The target was an HMA domain-containing protein from Helicobacter.

Target sequence: MQITLSVEGMKCGKCVDKIEKFVGEIEGVQMIEVNLEHKNVKVEFENPANEAAIREAILDAGFEVL

Starting nanobody, numbered sequentially along the chain: QVQLQESGGGLVQPGGSLRLSCAASGFSFSDYYMYWVRQAPGEGREWVSVISRYGSFEYYADSVKGRFTIARDNVKNTLYLLMDSLKSDDTAVYYCAAAGGLTKKTDRIDHWGQGTQVTVSS

Predicted structure:
Amino acid sequence: MQITLSVEGMKCGKCVDKIEKFVGEIEGVQMIEVNLEHKNVKVEFENPANEAAIREAILDAGFEVL
Amino acid sequence: QVQLQESGGGLVQPGGSLRLSCAASGFSFSDYYMYWVRQAPGEGREWVSVISRYGSFEYYADSVKGRFTIARDNVKNTLYLLMDSLKSDDTAVYYCAAAGGLTKKTDRIDHWGQGTQVTVSS
């Protein structure tokens, strides 16, 4: 499964690491690609991971998901 | 030309320790997640560990968790793997690898080293 989420507030590499850490802790997440220029986060995942958990992790990292 | 060169492999007895190093050149080391991936004889490549761009977090495969430690030095452009409590199951070629993002899939890796042999045998 794959999603691409629009994320605001990502301004530097440490912001990227925080998102990748929080999302990467979700069981089932297989790949995360953060693009600062396009303000998006691409996630490949399998069960039990799901979109709601991924959105919550990004919000918990301190960023706005559109 | 991207180059990843591993060193520190060898023959060790069960319960022993080794420290692997990987010297990186030809790319912006601090922009990449760095990985250790191993391949046992006759098997596919197995993801072992990953460390974030600035070393703020690491993940380990369950099979090595608590025994292996990944580290990086972004000043020296060097990746490390400290292996403790080695078992025969750890016998493999260990590859240093790099990718622009966090992945547990080896087909998403951008750059591969040539590998260093680790053999755990009594």

Nothing here was measured experimentally; all structures and binding effects are computational predictions.

## Mutant 1: Y59E, G101V, R108D

Once Y59E in CDR2 and G101V and R108D in CDR3 were in the nanobody, predicted affinity was about unchanged. Neither the starting design nor this more acidic version could be placed reliably on the target, so there were no contacts to compare. The starting design was kept.

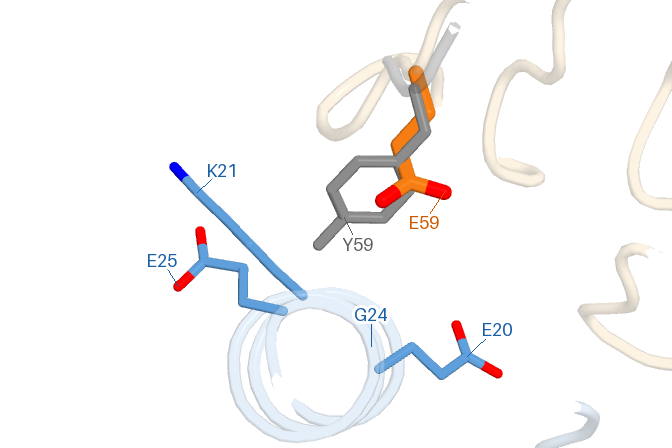
Y59E with target E20, K21, G24 and E25, showing the old side chain in gray, the new one in orange and target residues in blue. Only one of the repeated predictions is pictured each time, with dashes for its possible hydrogen bonds; some don't hold up in repeat predictions, and the text doesn't count them.

## Mutant 2: F57Y

In silico, F57Y lowered affinity for the target. The substitution added just a hydroxyl to a CDR2 ring, but without a dependable complex for either version, the cause remained unclear.

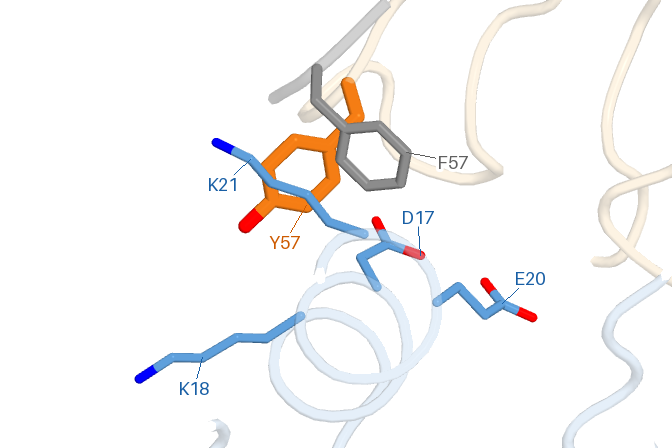
F57Y with target D17, K18, E20 and K21.

## Mutant 3: R108K

This mutant carried R108K, and predicted binding stayed much the same. Lysine preserved the positive charge in CDR3, and the nanobody still had no clear placement. The starting design remained the best design so far.

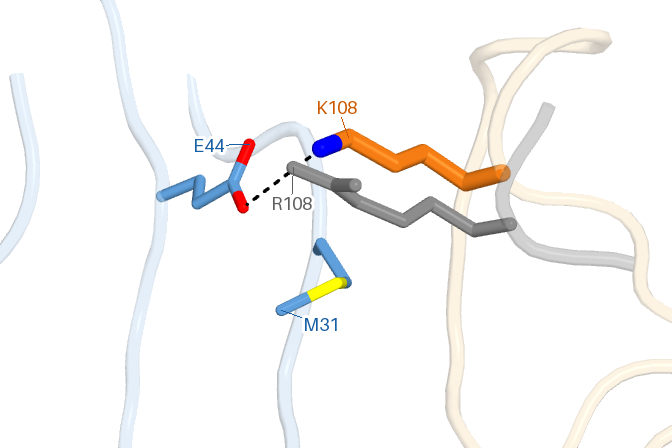
R108K with target M31 and E44.

## Mutant 4: Y33F, L102F, R108A

With Y33F, L102F and R108A in the sequence, predicted affinity was higher, and a defined complex emerged. In CDR1, F33 rested against target E20. In CDR3, A108 met target M31, while F102 lay against target I32 and formed a backbone-to-backbone hydrogen bond with it.

Target M31 and I32 are hydrophobic strand residues, plausibly good partners for an alanine and an aromatic ring, although no single substitution could take the credit. All three were carried forward.

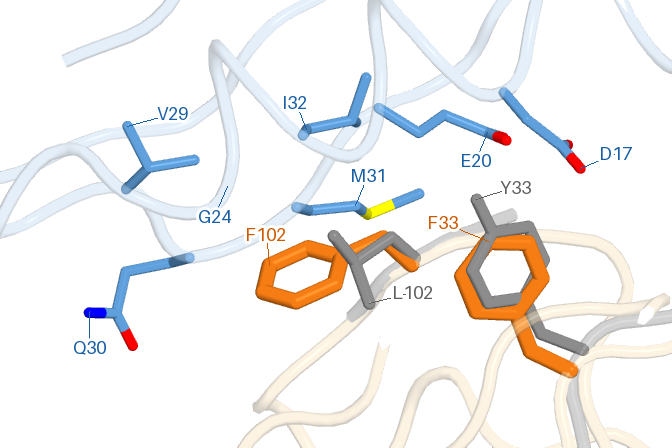
L102F and Y33F with target D17, E20, G24 and V29 through I32.

## Mutant 5: S56M, F102R, K105H

S56M, F102R and K105H were predicted to lower affinity sharply. In the best design so far, CDR2's S56 grazed target D17, F102 leaned on target I32, and CDR3's K105 contacted target Q30 and formed a salt bridge with target E44. The mutant had no reliable placement. Putting a charge beside isoleucine may have hurt, as may giving glutamate a mostly neutral histidine for a partner.

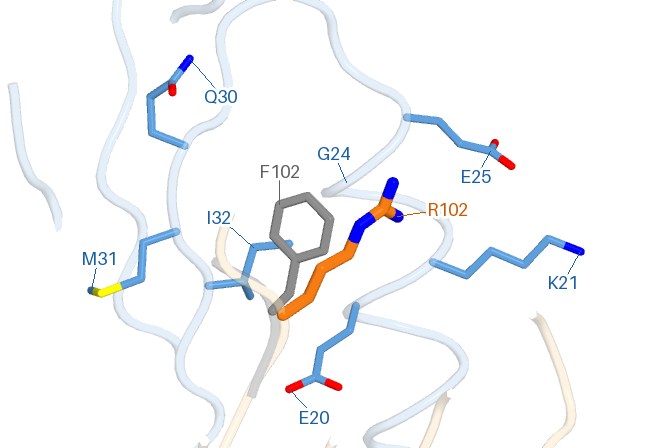
F102R with target residues including E20, G24 and I32.

## Mutant 6: F57Y, Y59Q, T103L

The mutant combining F57Y, Y59Q and T103L showed diminished predicted binding. F57 had covered target helix residues E20 and K21, while Y59 lay over target G24 and E25 and hydrogen-bonded to the backbone of K21 and E25. CDR3's T103 had only brushed target Q30 and M31. The new complex was uncertain, perhaps partly because glutamine lacks tyrosine's broad packing surface.

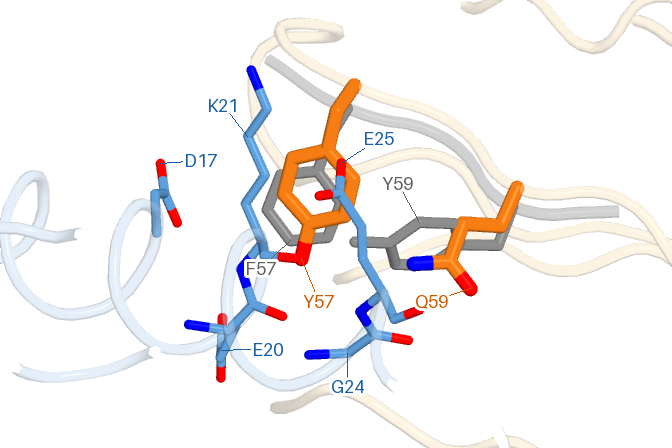
Y59Q and F57Y with target D17, E20, K21, G24 and E25.

## Mutant 7: F33K, F57L, F102H

Once F33K, F57L and F102H were in place, computed affinity was far lower. Three phenyl rings went at once: F33 from target E20, F57 from target E20 and K21, and F102 from target I32. No convincing complex remained, suggesting that the smaller or more polar replacements could not collectively supply that packing.

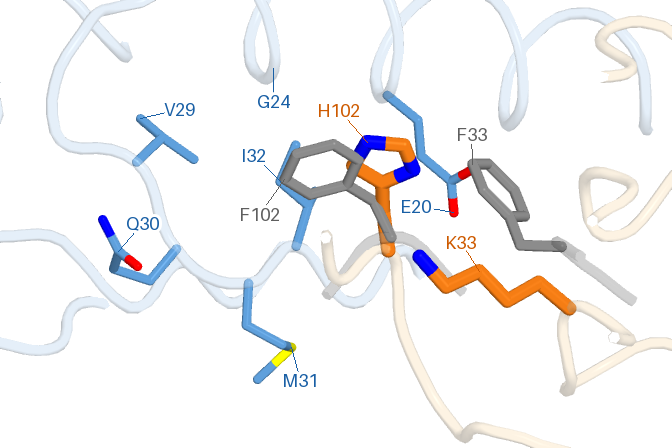
F102H and F33K with target residues including E20 and I32.

## Mutant 8: Y54N, F57N, K105R

In silico, Y54N, F57N and K105R reduced affinity. CDR2's Y54 had only skimmed target D17, whereas F57 sat against the target helix and K105 paired with target E44. Arginine kept the charge, making the lost ring at 57 a reasonable suspect, but the mutant's contacts were too uncertain to tell.

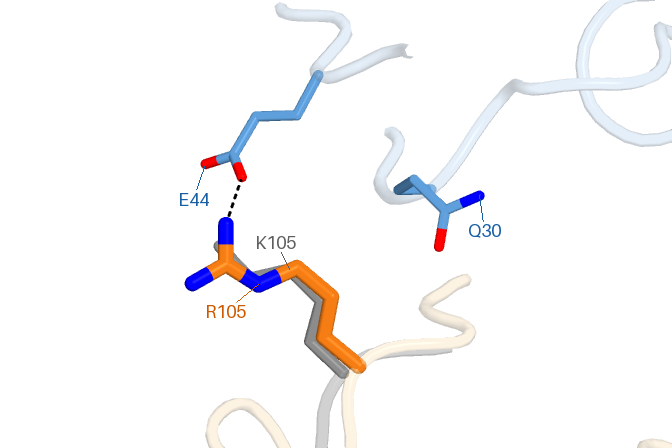
K105R with target Q30 and E44.

## Mutant 9: Y54N, F57V, K104R

This mutant carried Y54N, F57V and K104R; predicted binding was greatly diminished, and its placement unresolved. CDR3's K104 had made a backbone hydrogen bond with target Q30, which arginine could in principle retain, and Y54 had made little contact. Valine may have been too short to cover target E20 and K21 as F57 had.

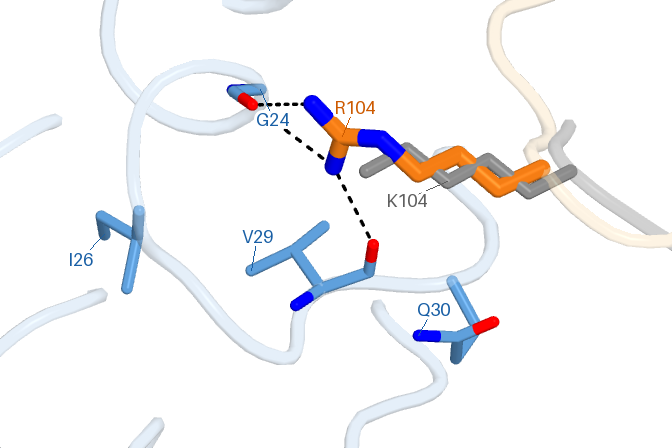
K104R with target G24, I26, V29 and Q30.

## Mutant 10: F33A, R53K, F102T

With F33A, R53K and F102T introduced, expected affinity was lower. R53 in CDR2 had formed salt bridges with both D17 and E20 on the target helix. Lysine keeps the charge but lacks arginine's forked tip, which may help span two acids. The rings against target E20 and I32 also disappeared, and no trustworthy complex was left to interpret.

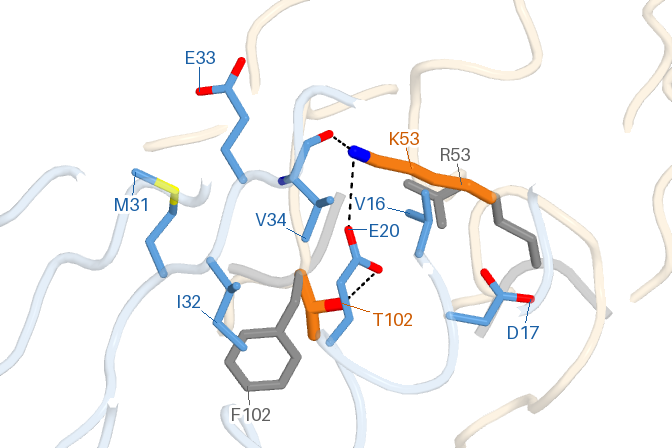
F102T and R53K with target residues including D17, E20 and I32.

## Mutant 11: R53N, F57D, K104S

R53N, F57D and K104S were computed to weaken affinity greatly, leaving no clear binding arrangement. Serine could in principle keep K104's backbone bond to target Q30. However, the mutant removed the positive partner of target D17 and E20 and replaced a nearby ring with another acid, probably a poor match for that negative patch.

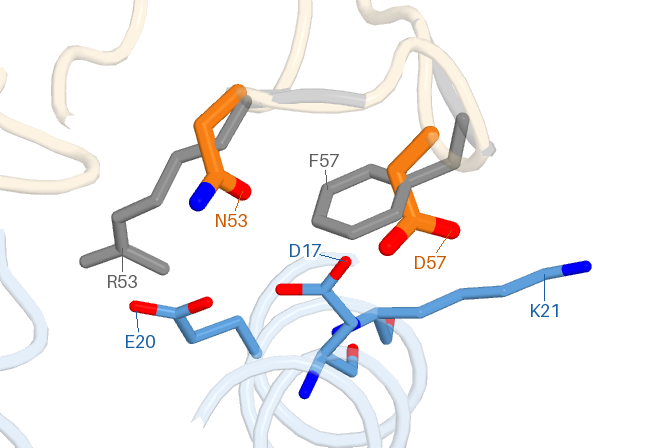
F57D and R53N, laid onto the earlier design's pose, with target D17, E20 and K21.

## Mutant 12: F33L

In the F33L mutant, predicted binding was greatly enhanced. Phenylalanine had pressed against target E20, whereas leucine only grazed it. Meanwhile, the binder's F102 gained both packing and a backbone hydrogen bond with that same glutamate.

The smaller CDR1 side chain may have made room for CDR3 to settle against the helix, so that less contact at one position allowed more at another. F33L was carried forward into the new best design so far.

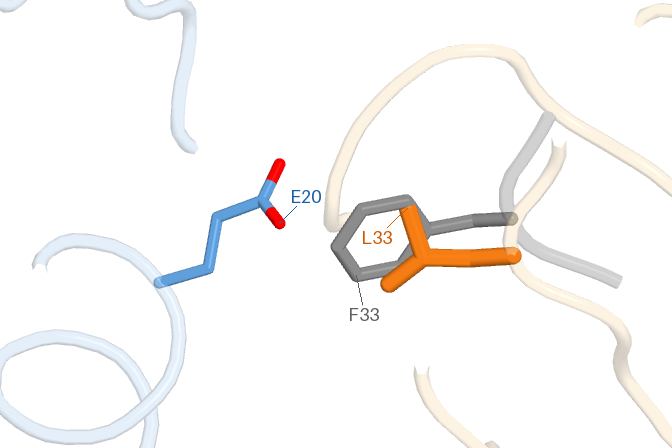
F33L with target E20.

## Mutant 13: S56D, F57Y, G101A

Once S56D, F57Y and G101A were added, predicted affinity was much lower. S56 had lightly touched target D17 and K21, while D56 formed a salt bridge with target K14. The ring at 57 moved from target E20 and K21 to D17, K18 and K21, and A101 brushed target E33 in addition to E20 and I32.

The nanobody shifted, and its Y59 lost packing against target G24 and E25. The new salt bridge apparently could not compensate for the rearrangement.

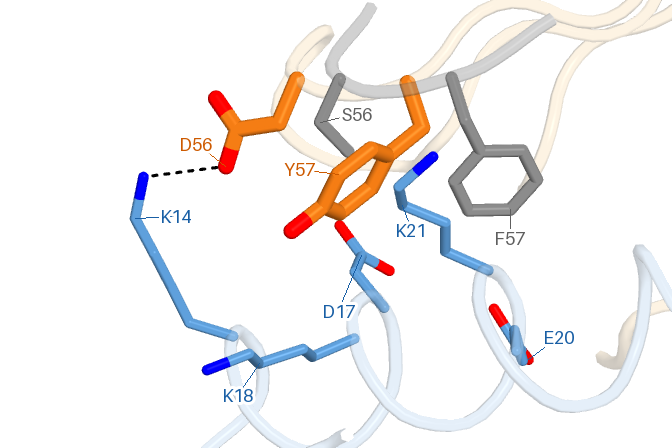
F57Y and S56D with target K14, D17, K18, E20 and K21.

## Mutant 14: Y59D, F102I, K104R

In silico, Y59D, F102I and K104R cut affinity severely, and the complex became uncertain. Y59 had covered target G24 and E25 and bonded to the backbone of target K21; aspartate there risked repulsion from E25. F102 had spanned target E20, G24 and I32, a reach isoleucine may lack. Any effect on the backbone bond from position 104 to target Q30 was unknown.

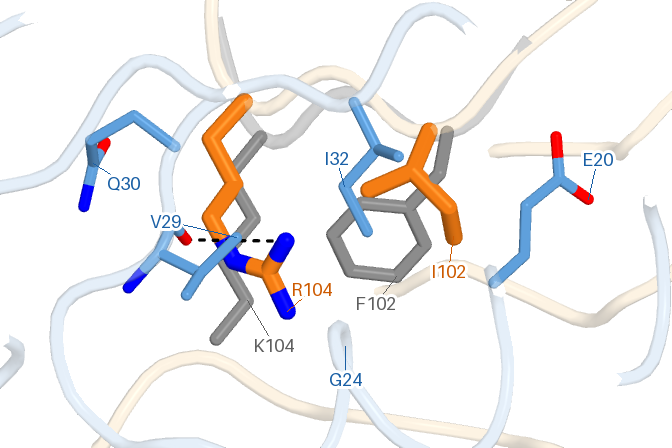
F102I and K104R with target E20, G24, V29, Q30 and I32.

## Mutant 15: G101S

This mutant carried G101S alone, and modelled binding was strongly diminished. Glycine had lightly touched target E20 and I32. Serine did likewise and also grazed target E33, while the binder's L33 gained packing against E20. These contacts did not explain the loss. Possibly CDR3 needed glycine's small size or backbone freedom next to F102.

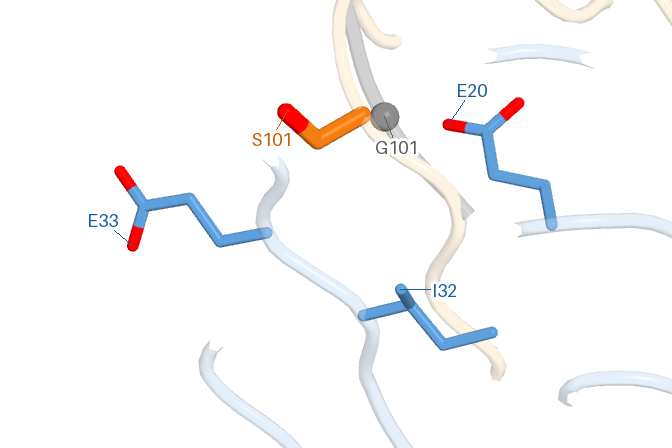
G101S with target E20, I32 and E33.

## Mutant 16: S56D

With only S56D added, predicted affinity was essentially unchanged. Where serine had skimmed target D17 and K21, aspartate put a like charge near D17. The binder's Y54 gained packing against target K14 and D17, while A108 lost its contact with target M31, so the effects may have cancelled. The substitution was not kept, but it pointed to F57Y, G101A or the combination as the problem in mutant 13.

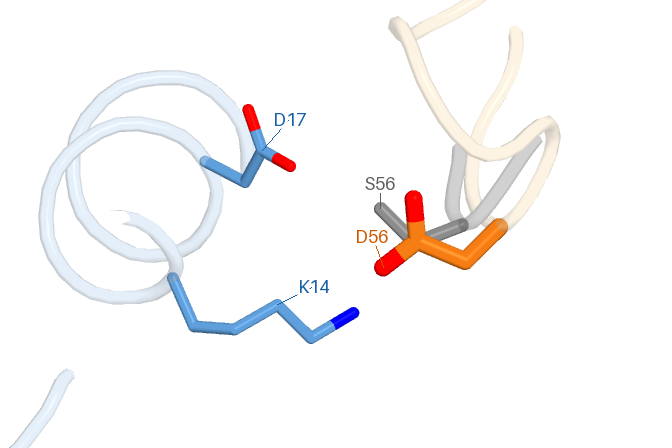
S56D with target K14 and D17.

## Mutant 17: R53N, S56W, F102M

R53N, S56W and F102M were predicted to reduce affinity steeply, with no dependable placement. Asparagine could not replace R53's salt bridges to target D17 and E20. Tryptophan may also have crowded the helix that S56 had merely brushed, and flexible methionine may have fitted target E20, G24 and I32 less well than a flat ring.

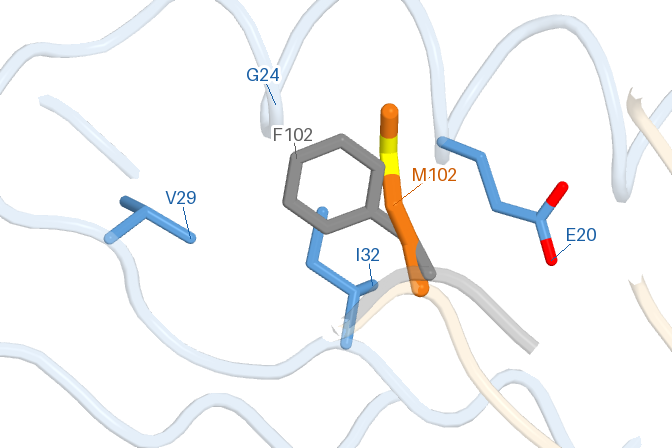
F102M with target E20, G24, V29 and I32.

## Mutant 18: F57E

In the F57E mutant, predicted binding was greatly diminished. Glutamate kept contact with target K21 and added a salt bridge to it, but lost the ring's packing against target E20. The binder's Y59 also stopped packing against target G24 and E25, as did A108 against target M31. A charge pair seemed a poor trade for a ring that helped seat the wider interface.

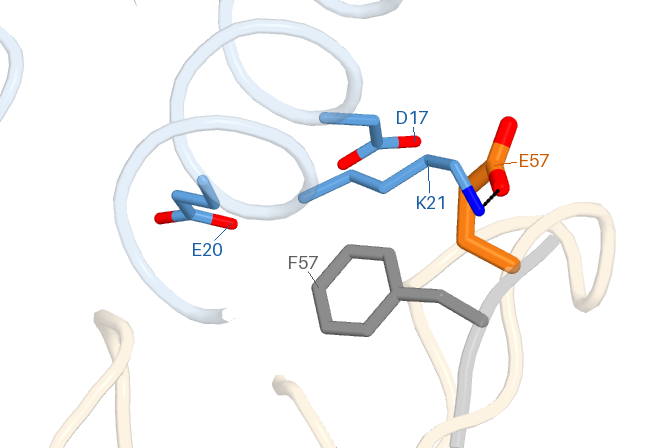
F57E with target D17, E20 and K21.

## What this target wants from a binder

The best design overall was mutant 12, which differed from the start by Y33L, L102F and R108A. Its predicted binding was far better than the starting design's, with moderate confidence in the modelled interface.

Final sequence: QVQLQESGGGLVQPGGSLRLSCAASGFSFSDYLMYWVRQAPGEGREWVSVISRYGSFEYYADSVKGRFTIARDNVKNTLYLLMDSLKSDDTAVYYCAAAGGFTKKTDAIDHWGQGTQVTVSS

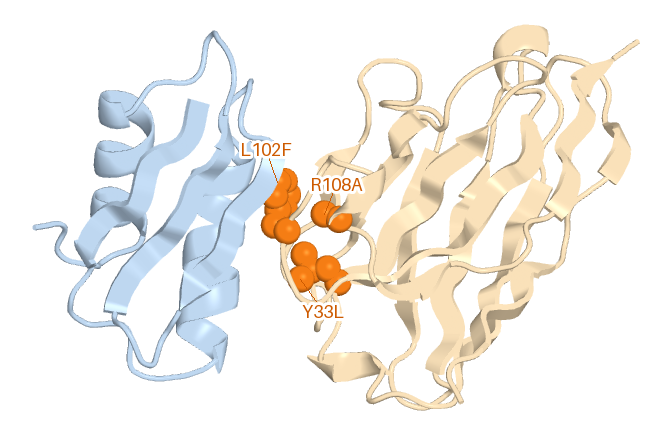
The final complex, with the target in pale blue, the binder in pale orange and side chains that differ from the start as orange spheres.

The predictions favored a binder that gripped both a helix and a strand. On the helix, CDR2 supplied arginine at 53 for target D17 and E20, phenylalanine at 57 for target E20 and K21, and tyrosine at 59 for target G24, E25 and the K21 backbone.

In CDR3, phenylalanine at 102 linked the helix to target I32, and the backbones of 102 and 104 paired with target I32 and Q30. Lysine at 105 lay along target Q30 and M31 and reached E44, while a small alanine at 108 met M31. Leucine at 33 and glycine at 101 were favored despite making little contact.

The predictions argued most directly against tyrosine or glutamate at 57 and serine at 101. Replacing R53, Y59 or F102 also fared poorly once a complex had emerged, though only tested alongside other substitutions. Above all, they favored keeping the aromatic packing over trading it for new salt bridges.